The target is a tRNA binding domain protein from Lactobacillales.

Target sequence: MSDVTRIYNKENKETIGYNINNISTYMEIKGTGHVLLEDAQIEQINQLFYEQGFETIKISNEPRIVVGKVLECVDHENSDHLHVTQTQVGPAGVQQIVCGASNIDQGQTVVVALSGAVMPNGQIIWPGELRGVKSNGMICSAYELGLDPDHERQGILVLDDELTPGTPFESIKEQLN

Starting binder: QRFEATEDDLVQFRDEETGILYRMPRSRLRPGEPTLVINILPDGFPVVPFIPAGSKKVEVPLQ

In silico complex, binder last:
Amino acid sequence: MSDVTRIYNKENKETIGYNINNISTYMEIKGTGHVLLEDAQIEQINQLFYEQGFETIKISNEPRIVVGKVLECVDHENSDHLHVTQTQVGPAGVQQIVCGASNIDQGQTVVVALSGAVMPNGQIIWPGELRGVKSNGMICSAYELGLDPDHERQGILVLDDELTPGTPFESIKEQLN
Amino acid sequence: QRFEATEDDLVQFRDEETGILYRMPRSRLRPGEPTLVINILPDGFPVVPFIPAGSKKVEVPLQ
């Protein structure tokens, strides 16, 4: 019995995931929950996939919660409170992100949770749509980032304009508490 | 032998210790085994929860 299960979208046949059961027999995983894999571990996984007849995958450890710069902010056609932003997030480029916070505005430096980000509450950010408009991430509040557990602050967290888009949130988190 | 499932077979769990949400095919659940769950997003970058042996979990709705 194979320990690897491929999960795929039945309409387009694209792979959407894998489960690897009994992973401890193949490698040691440090930690629990969301893990970062070393290059050697990724190579072992891809060798296992190759041996099972599956396509190999890229696994990236790039930060998914990063500083962003709101380049454009326009009203959403189908909502009186949503805004459609074009937000620079460093190496990932400019991303379209729909934001419902009342304090969103063009020119702001913000914290972006890109698709694939794991939030402090365990939620994974998926690509999606808000009222028919694609959103490739979330512009975060201090509450969503775990910086305001009593939820005393409203709206998105706005940062100093000196911070560079693409800077990992984890690298500046201690300065923001 | 290749083992495959579609998105229709997915169930979602919340890990009680970490709070992490993850999806596994119901037809392939192996209780108690440490599992690496790899999610491949449309942009091609996987998200990889690790679920240790003996983890406690609660099934939750998708969405």

All structures and effects on binding described here are computational predictions, not measurements.

## Variant 1: positions 5 and 42

Ala5Val with Pro42Ala left predicted binding essentially unchanged. Val5, in the binder's first strand, kept the backbone hydrogen bonds to target Arg6 and Tyr8 and added packing against target Thr5 and Ile7. In a loop, Ala42 only grazed target Pro127, where proline had packed. The gain and loss may have cancelled, and the starting design remained the reference.

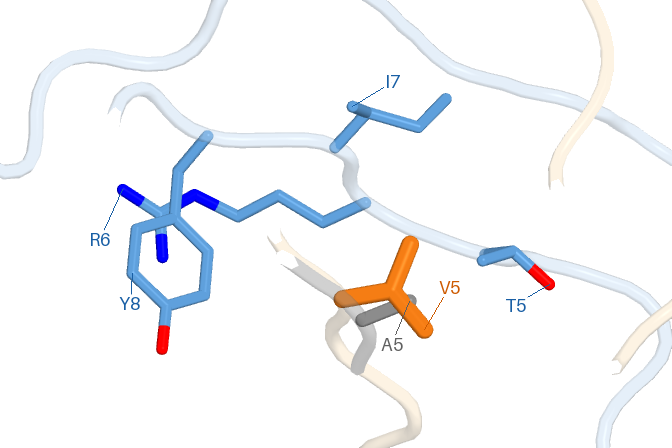
Ala5Val beside target Thr5, Arg6, Ile7 and Tyr8, with the old side chain gray, the new one orange and target residues blue. Only one of the repeated predictions is pictured each time, with dashes for its possible hydrogen bonds; the text follows the consensus of the predictions, so the two can differ.

## Variant 2: positions 1 and 38

Gln1Met with Ile38Ala gave a poorer predicted binder. Residue 1 hardly reached the target in either form. Ala38, in the fourth strand, still paired with the backbone of target Tyr18 but lost isoleucine's packing against target Tyr18 and Ile57. Leaving that hydrophobic patch uncovered was the likelier cost.

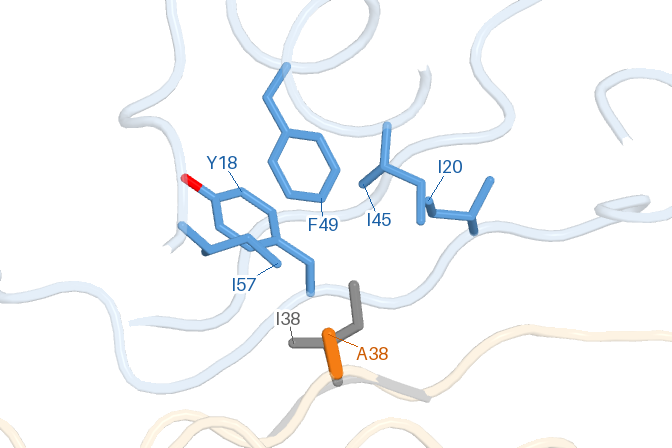
Ile38Ala among target Tyr18, Ile20, Ile45, Phe49 and Ile57.

## Variant 3: positions 4 and 33

The predicted effect of Glu4His and Glu33Tyr was negative. Binder Glu4 had formed a salt bridge with target Arg6. Histidine kept the surrounding packing but offered only a hydrogen bond in its place. Since Tyr33 lay against target Asn22 just as glutamate had, the lost charge pair was the more plausible cause.

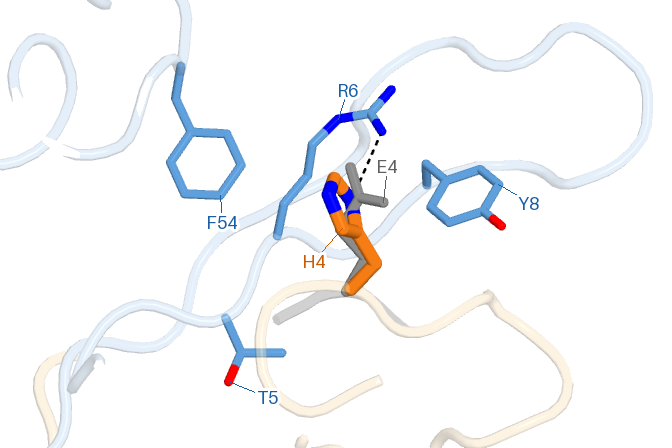
Glu4His near target Arg6, Tyr8 and Phe54.

## Variant 4: positions 4 and 33

Glu4Asp with Glu33Asp matched the reference in silico and was not kept. The shorter Asp4 no longer reached target Phe54 but preserved the salt bridge to target Arg6, while Asp33 gained hydrogen bonds to target Asn21 and Asn22. Together with variant 3, this suggested that charge mattered more than length at binder position 4.

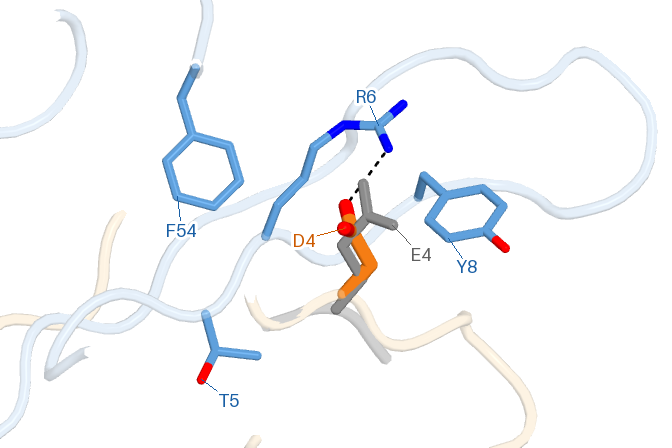
Glu4Asp near target Arg6, Tyr8 and Phe54.

## Variant 5: positions 49 and 50

Pro49Gln with Phe50His was expected to enhance affinity greatly, and this variant became the reference. In the fifth strand, Pro49 had made little contact, whereas glutamine packed against target Gly33 and hydrogen-bonded to the backbone of target Gly122. His50 gave up phenylalanine's contact with target Ile23, kept those with target Ile29 and Val35, and added a bond to the backbone of target Gly31. Binder Leu21 also gained a backbone bond with target Asn121.

Glycines leave their backbone accessible, so polar side chains plausibly suited these target loops. The two edits were not tested separately, and neither could take the credit alone.

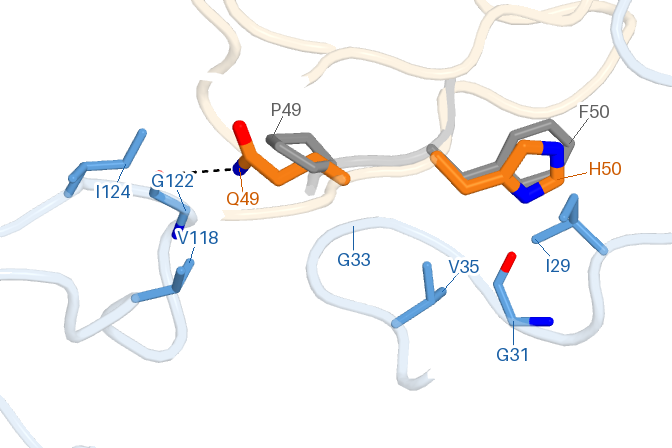
Pro49Gln and Phe50His near target Ile29, Gly31, Gly33, Val35 and Gly122.

## Variant 6: positions 3 and 35

Phe3Glu with Thr35Ile had a neutral predicted effect and was set aside. Glu3 exchanged contact with target Ser2 for target Thr5 and kept its backbone bond to target Arg6. Ile35 rested on target Asn21 as threonine had. Neither the aromatic ring nor the hydroxyl seemed essential.

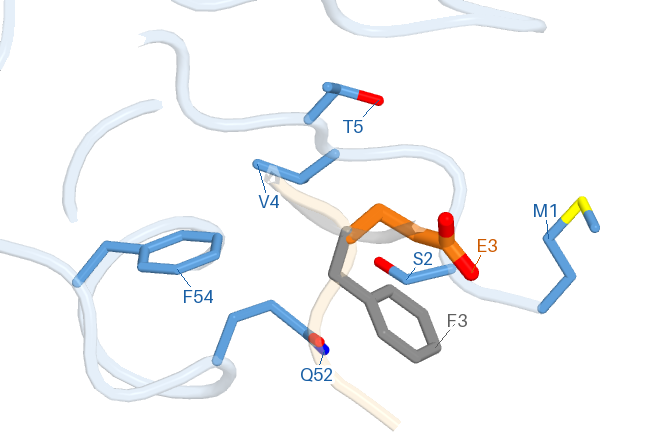
Phe3Glu near target Met1, Ser2 and Thr5.

## Variant 7: positions 10 and 41

Predicted binding was weaker with Leu10Asp and Leu41Tyr. Asp10, in the second strand, withdrew from target Ile7, a nonpolar partner ill suited to a carboxylate. Tyr41 kept leucine's packing on target Gly116 and Trp126 and added hydrogen bonds to target Arg64 and Ser115, though binder Phe45 and Val47 lost contacts. Lost hydrophobic packing may have outweighed the new bonds.

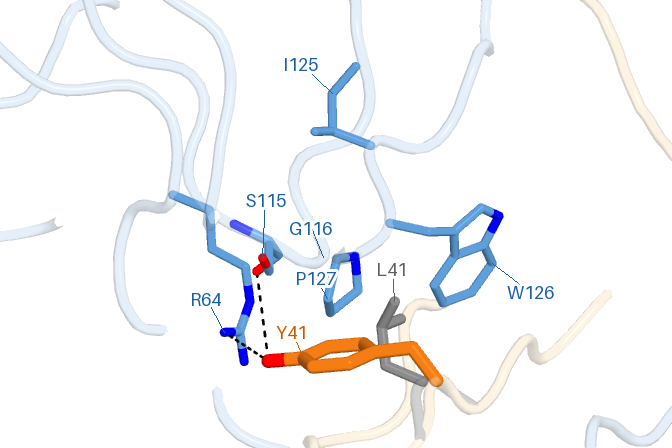
Leu41Tyr near target Arg64, Ser115, Gly116 and Trp126.

## Variant 8: positions 2, 19, 34 and 42

Arg2Leu, Gly19Asn, Pro34Asn and Pro42Leu together underperformed in silico. Residue 2 had no lasting contact in either form. Asn19 gained a hydrogen bond to target Gln123, and Asn34 gained bonds to target Ser24. However, Leu42 lost proline's packing on target Trp126 and Pro127, and binder Leu21 lost its hold on target Asn121 and Gly122. Those losses, or the flexibility from removing two loop prolines, could explain the decline.

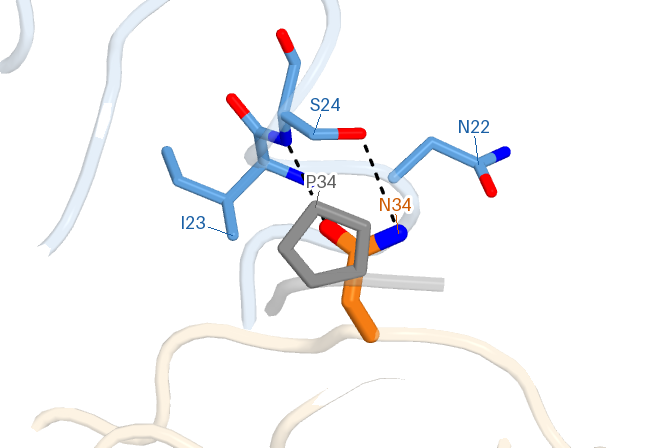
Pro34Asn beside target Asn22, Ile23 and Ser24.

## Variant 9: positions 35 and 39

Thr35Phe with Asn39Ile was expected to reduce affinity. Both sat in the fourth strand. Phe35 only brushed target Asn21, against which threonine had packed, and Ile39 kept target Trp126 but lost target Ile124. Added hydrophobicity brought no extra packing at either position, and either edit could have been responsible.

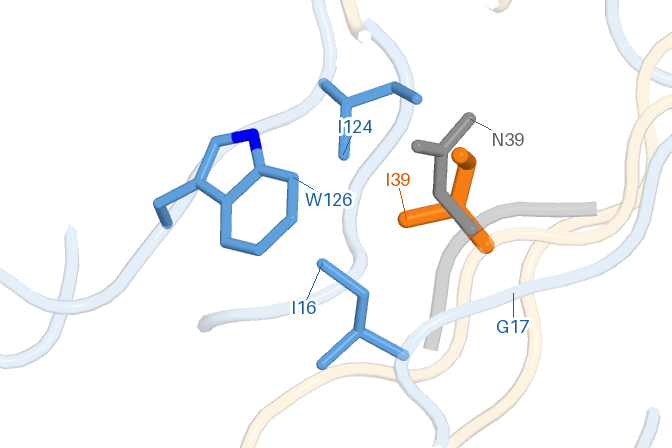
Asn39Ile near target Ile124 and Trp126.

## Variant 10: positions 25, 40, 41 and 48

The combination of Pro25Glu, Ile40Leu, Leu41Glu and Val48Asn was a poorer predicted binder. Glu25 moved from target Ile7 to Thr5 and made a backbone hydrogen bond to target Asn19. Leu40 lost target Tyr18, while Asn48 kept valine's contacts. Glu41 left target Gly116 and Trp126 for Ile16, perhaps because a charge suited that nonpolar surface poorly. Binder Leu21 again lost its bond to target Asn121, so the cause remained ambiguous.

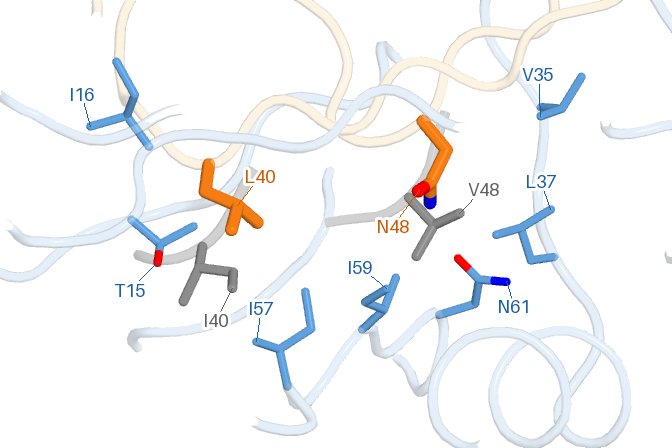
Ile40Leu and Val48Asn near target Ile16, Val35, Leu37 and Ile57.

## Variant 11: positions 3 and 40

Phe3Thr with Ile40Phe made no clear difference to predicted binding, so the reference stood. Thr3 traded target Met1 and Ser2 for Thr5 and kept its backbone bond. Phe40 retained all of isoleucine's contacts and also reached target Thr15, although binder Ile38 lost target Ile57. Position 40 apparently had room for a ring without clearly benefiting from one.

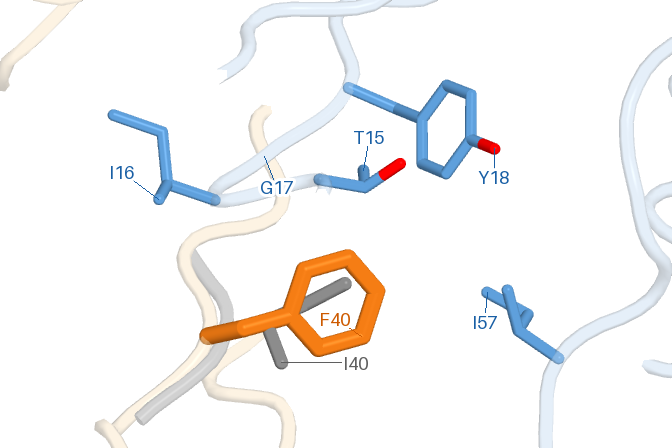
Ile40Phe among target Thr15, Ile16, Gly17, Tyr18 and Ile57.

## Variant 12: positions 3, 25, 35 and 57

The predicted effect of Phe3Glu, Pro25Ala, Thr35Ile and Lys57Leu was positive, and all four were carried into a new reference. Glu3 added contact with target Thr5, Ile35 only skimmed target Asn21, and residue 57 had no persistent target contact before or after. In the third strand, Ala25 gave up packing on target Ile7 and made a backbone hydrogen bond to target Asn19, plausibly using the amide hydrogen that proline lacks.

Because Phe3Glu and Thr35Ile had been neutral together, the gain probably involved Pro25Ala, Lys57Leu or the combination. The Asn19 bond was no guarantee, since variant 10 had made it too.

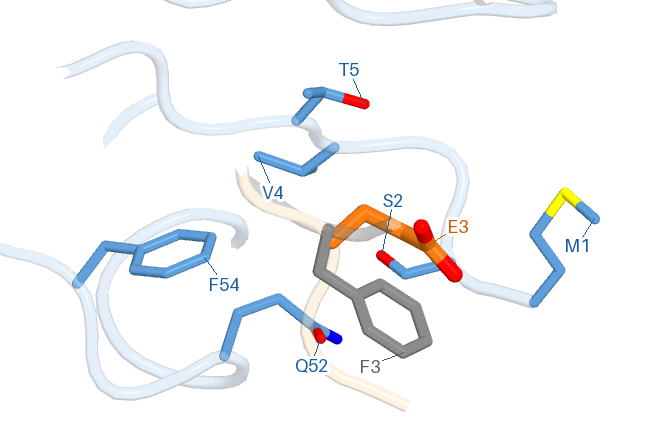
Phe3Glu beside target Met1, Ser2 and Thr5.

## Variant 13: positions 2, 3, 39 and 49

With Arg2Leu, Glu3Lys, Asn39Asp and Gln49Leu, predicted binding was weaker. Leu2 lost arginine's contact with target Phe54, Lys3 shifted from the target's N-terminus to its Gln52 and Phe54, and Asp39 added target Trp126. Leu49 still packed against target Gly33, but its hydrocarbon side chain could not hydrogen-bond to target Gly122. Binder Leu21 also let go of that target loop, making Gln49Leu a reasonable but unproven suspect.

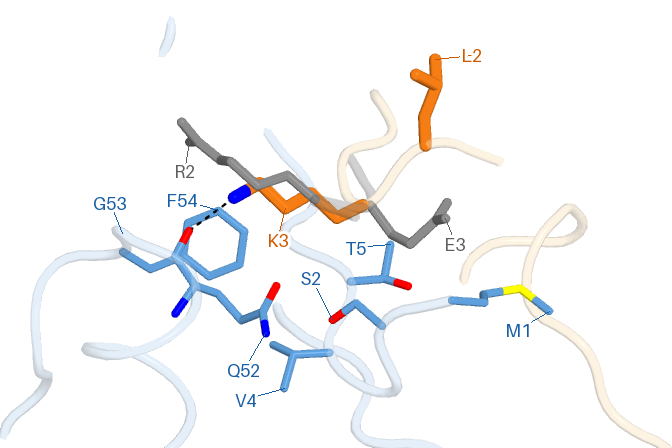
Glu3Lys and Arg2Leu near target Met1, Ser2, Thr5, Gln52 and Phe54.

## Variant 14: positions 3 and 50

Glu3Arg with His50Gln performed on a par with the reference in silico and was not adopted. Arg3 lost target Ser2 and Thr5 but kept the backbone bond to target Arg6, suggesting that charge mattered little here. Gln50, which has a reach similar to histidine's, preserved the contacts with target Ile29, Gly31, Gly33 and Val35 and added a bond to the backbone of target Ile29.

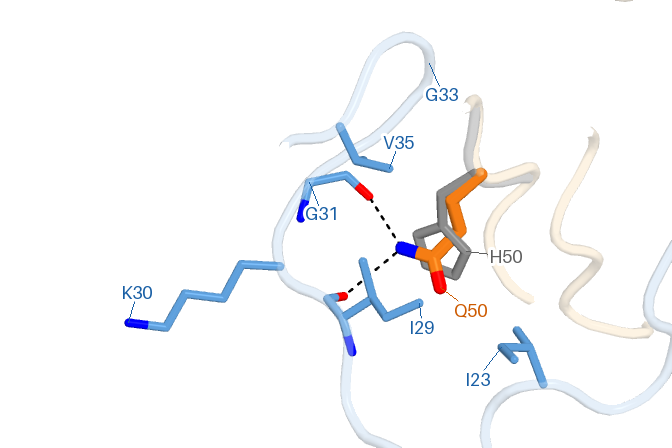
His50Gln near target Ile29, Gly31, Gly33 and Val35.

## Variant 15: positions 22 and 38

Tyr22Thr with Ile38Trp underperformed the reference in silico. Trp38 extended isoleucine's packing to target Ile20, Ile45 and Phe49. The shorter Thr22, in the third strand, lost tyrosine's packing and hydrogen bond with target Gly33, and binder Ile20 and Leu21 lost contacts too. Either that loosening outweighed the fuller hydrophobic patch, or tryptophan was too bulky for it.

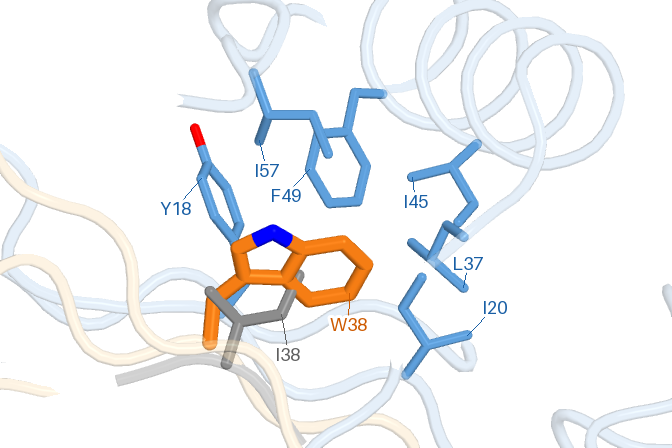
Ile38Trp among target Tyr18, Ile20, Ile45, Phe49 and Ile57.

## Variant 16: positions 7, 23, 28 and 34

Glu7Gln, Arg23Lys, Arg28Lys and Pro34Asp were together expected to reduce affinity. The first three kept their contacts, including those with target Lys10, Trp126 and Thr5, respectively. Asp34 gained hydrogen bonds to target Ser24 but lost proline's packing on target Ile23. The contacts gave no clear explanation, although variant 8 had also declined with a polar residue replacing this proline.

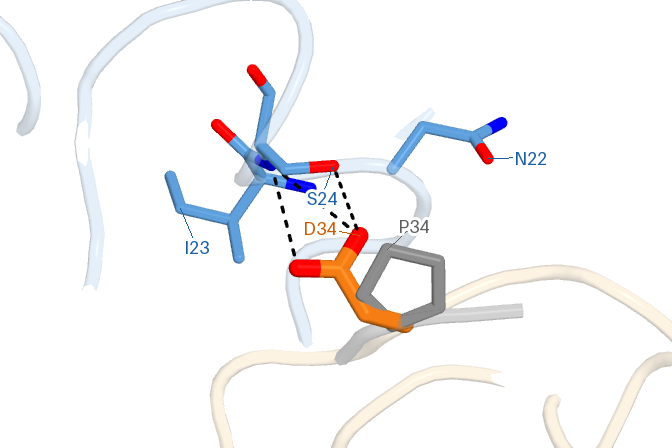
Pro34Asp beside target Asn22, Ile23 and Ser24.

## Variant 17: positions 42 and 50

Pro42Phe with His50Asn gave a far poorer predicted binder. Phe42 made only glancing contact with target Trp126 and Pro127, where proline had packed, and binder Pro34 lost its hold on target Ile23. Asn50 kept all of histidine's contacts, so the bond to target Gly31 was not enough by itself. A large residue may have disturbed the loop at 42, or asparagine may have filled its site less well, but the contacts did not account for so large a drop.

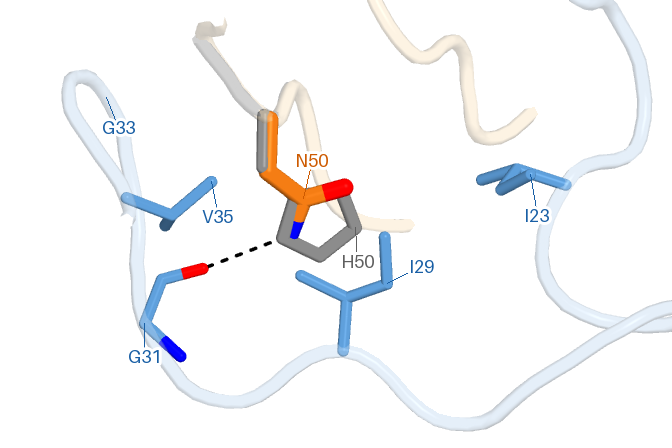
His50Asn near target Ile29, Gly31, Gly33 and Val35.

## What the predictions favor

The best design was variant 12, a far better predicted binder than the start, with a confidently modelled interface. It carried Phe3Glu, Pro25Ala, Thr35Ile, Pro49Gln, Phe50His and Lys57Leu.

Final binder: QREEATEDDLVQFRDEETGILYRMARSRLRPGEPILVINILPDGFPVVQHIPAGSKLVEVPLQ

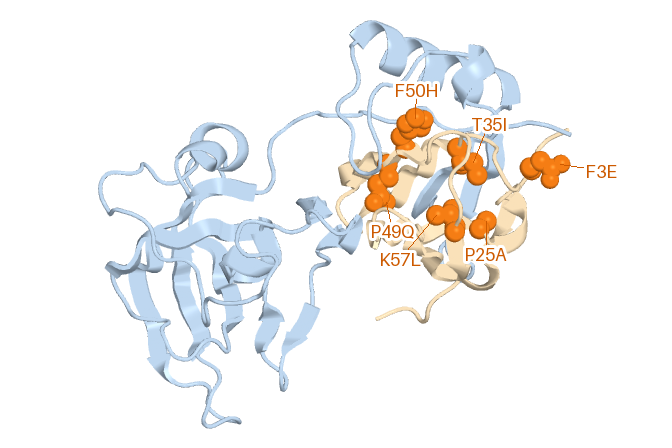
The final complex, with the target pale blue, the binder pale orange and side chains that differ from the start as orange spheres.

The predictions favor a binder that pairs its backbone with the target's strands, through binder residues 3, 5 and 7 at target Arg6 and Tyr8, and residues 36, 38 and 40 at target Ile20, Tyr18 and Ile16. Around this pairing, they favor an acid at binder position 4 facing target Arg6, hydrophobic side chains like Leu10, Ile38 and Leu41, and isoleucine or phenylalanine at 40. Position 3 tolerates varied chemistry.

At the target's glycine-containing loops, the favored binder residues are Gln49 for target Gly122, histidine or glutamine at 50 for target Gly31, and Tyr22 for target Gly33. The backbone bond from binder Leu21 to target Asn121 appears worth protecting, since every variant that lost it had weaker predicted binding. Alanine is a reasonable choice at binder position 25.

The predictions argue against charges at binder positions 10 and 41, very small or very large residues at 38, replacing Pro34 with a polar residue, and large side chains at 42. These preferences are inferred from grouped edits, and extra contacts alone often failed to improve predicted binding.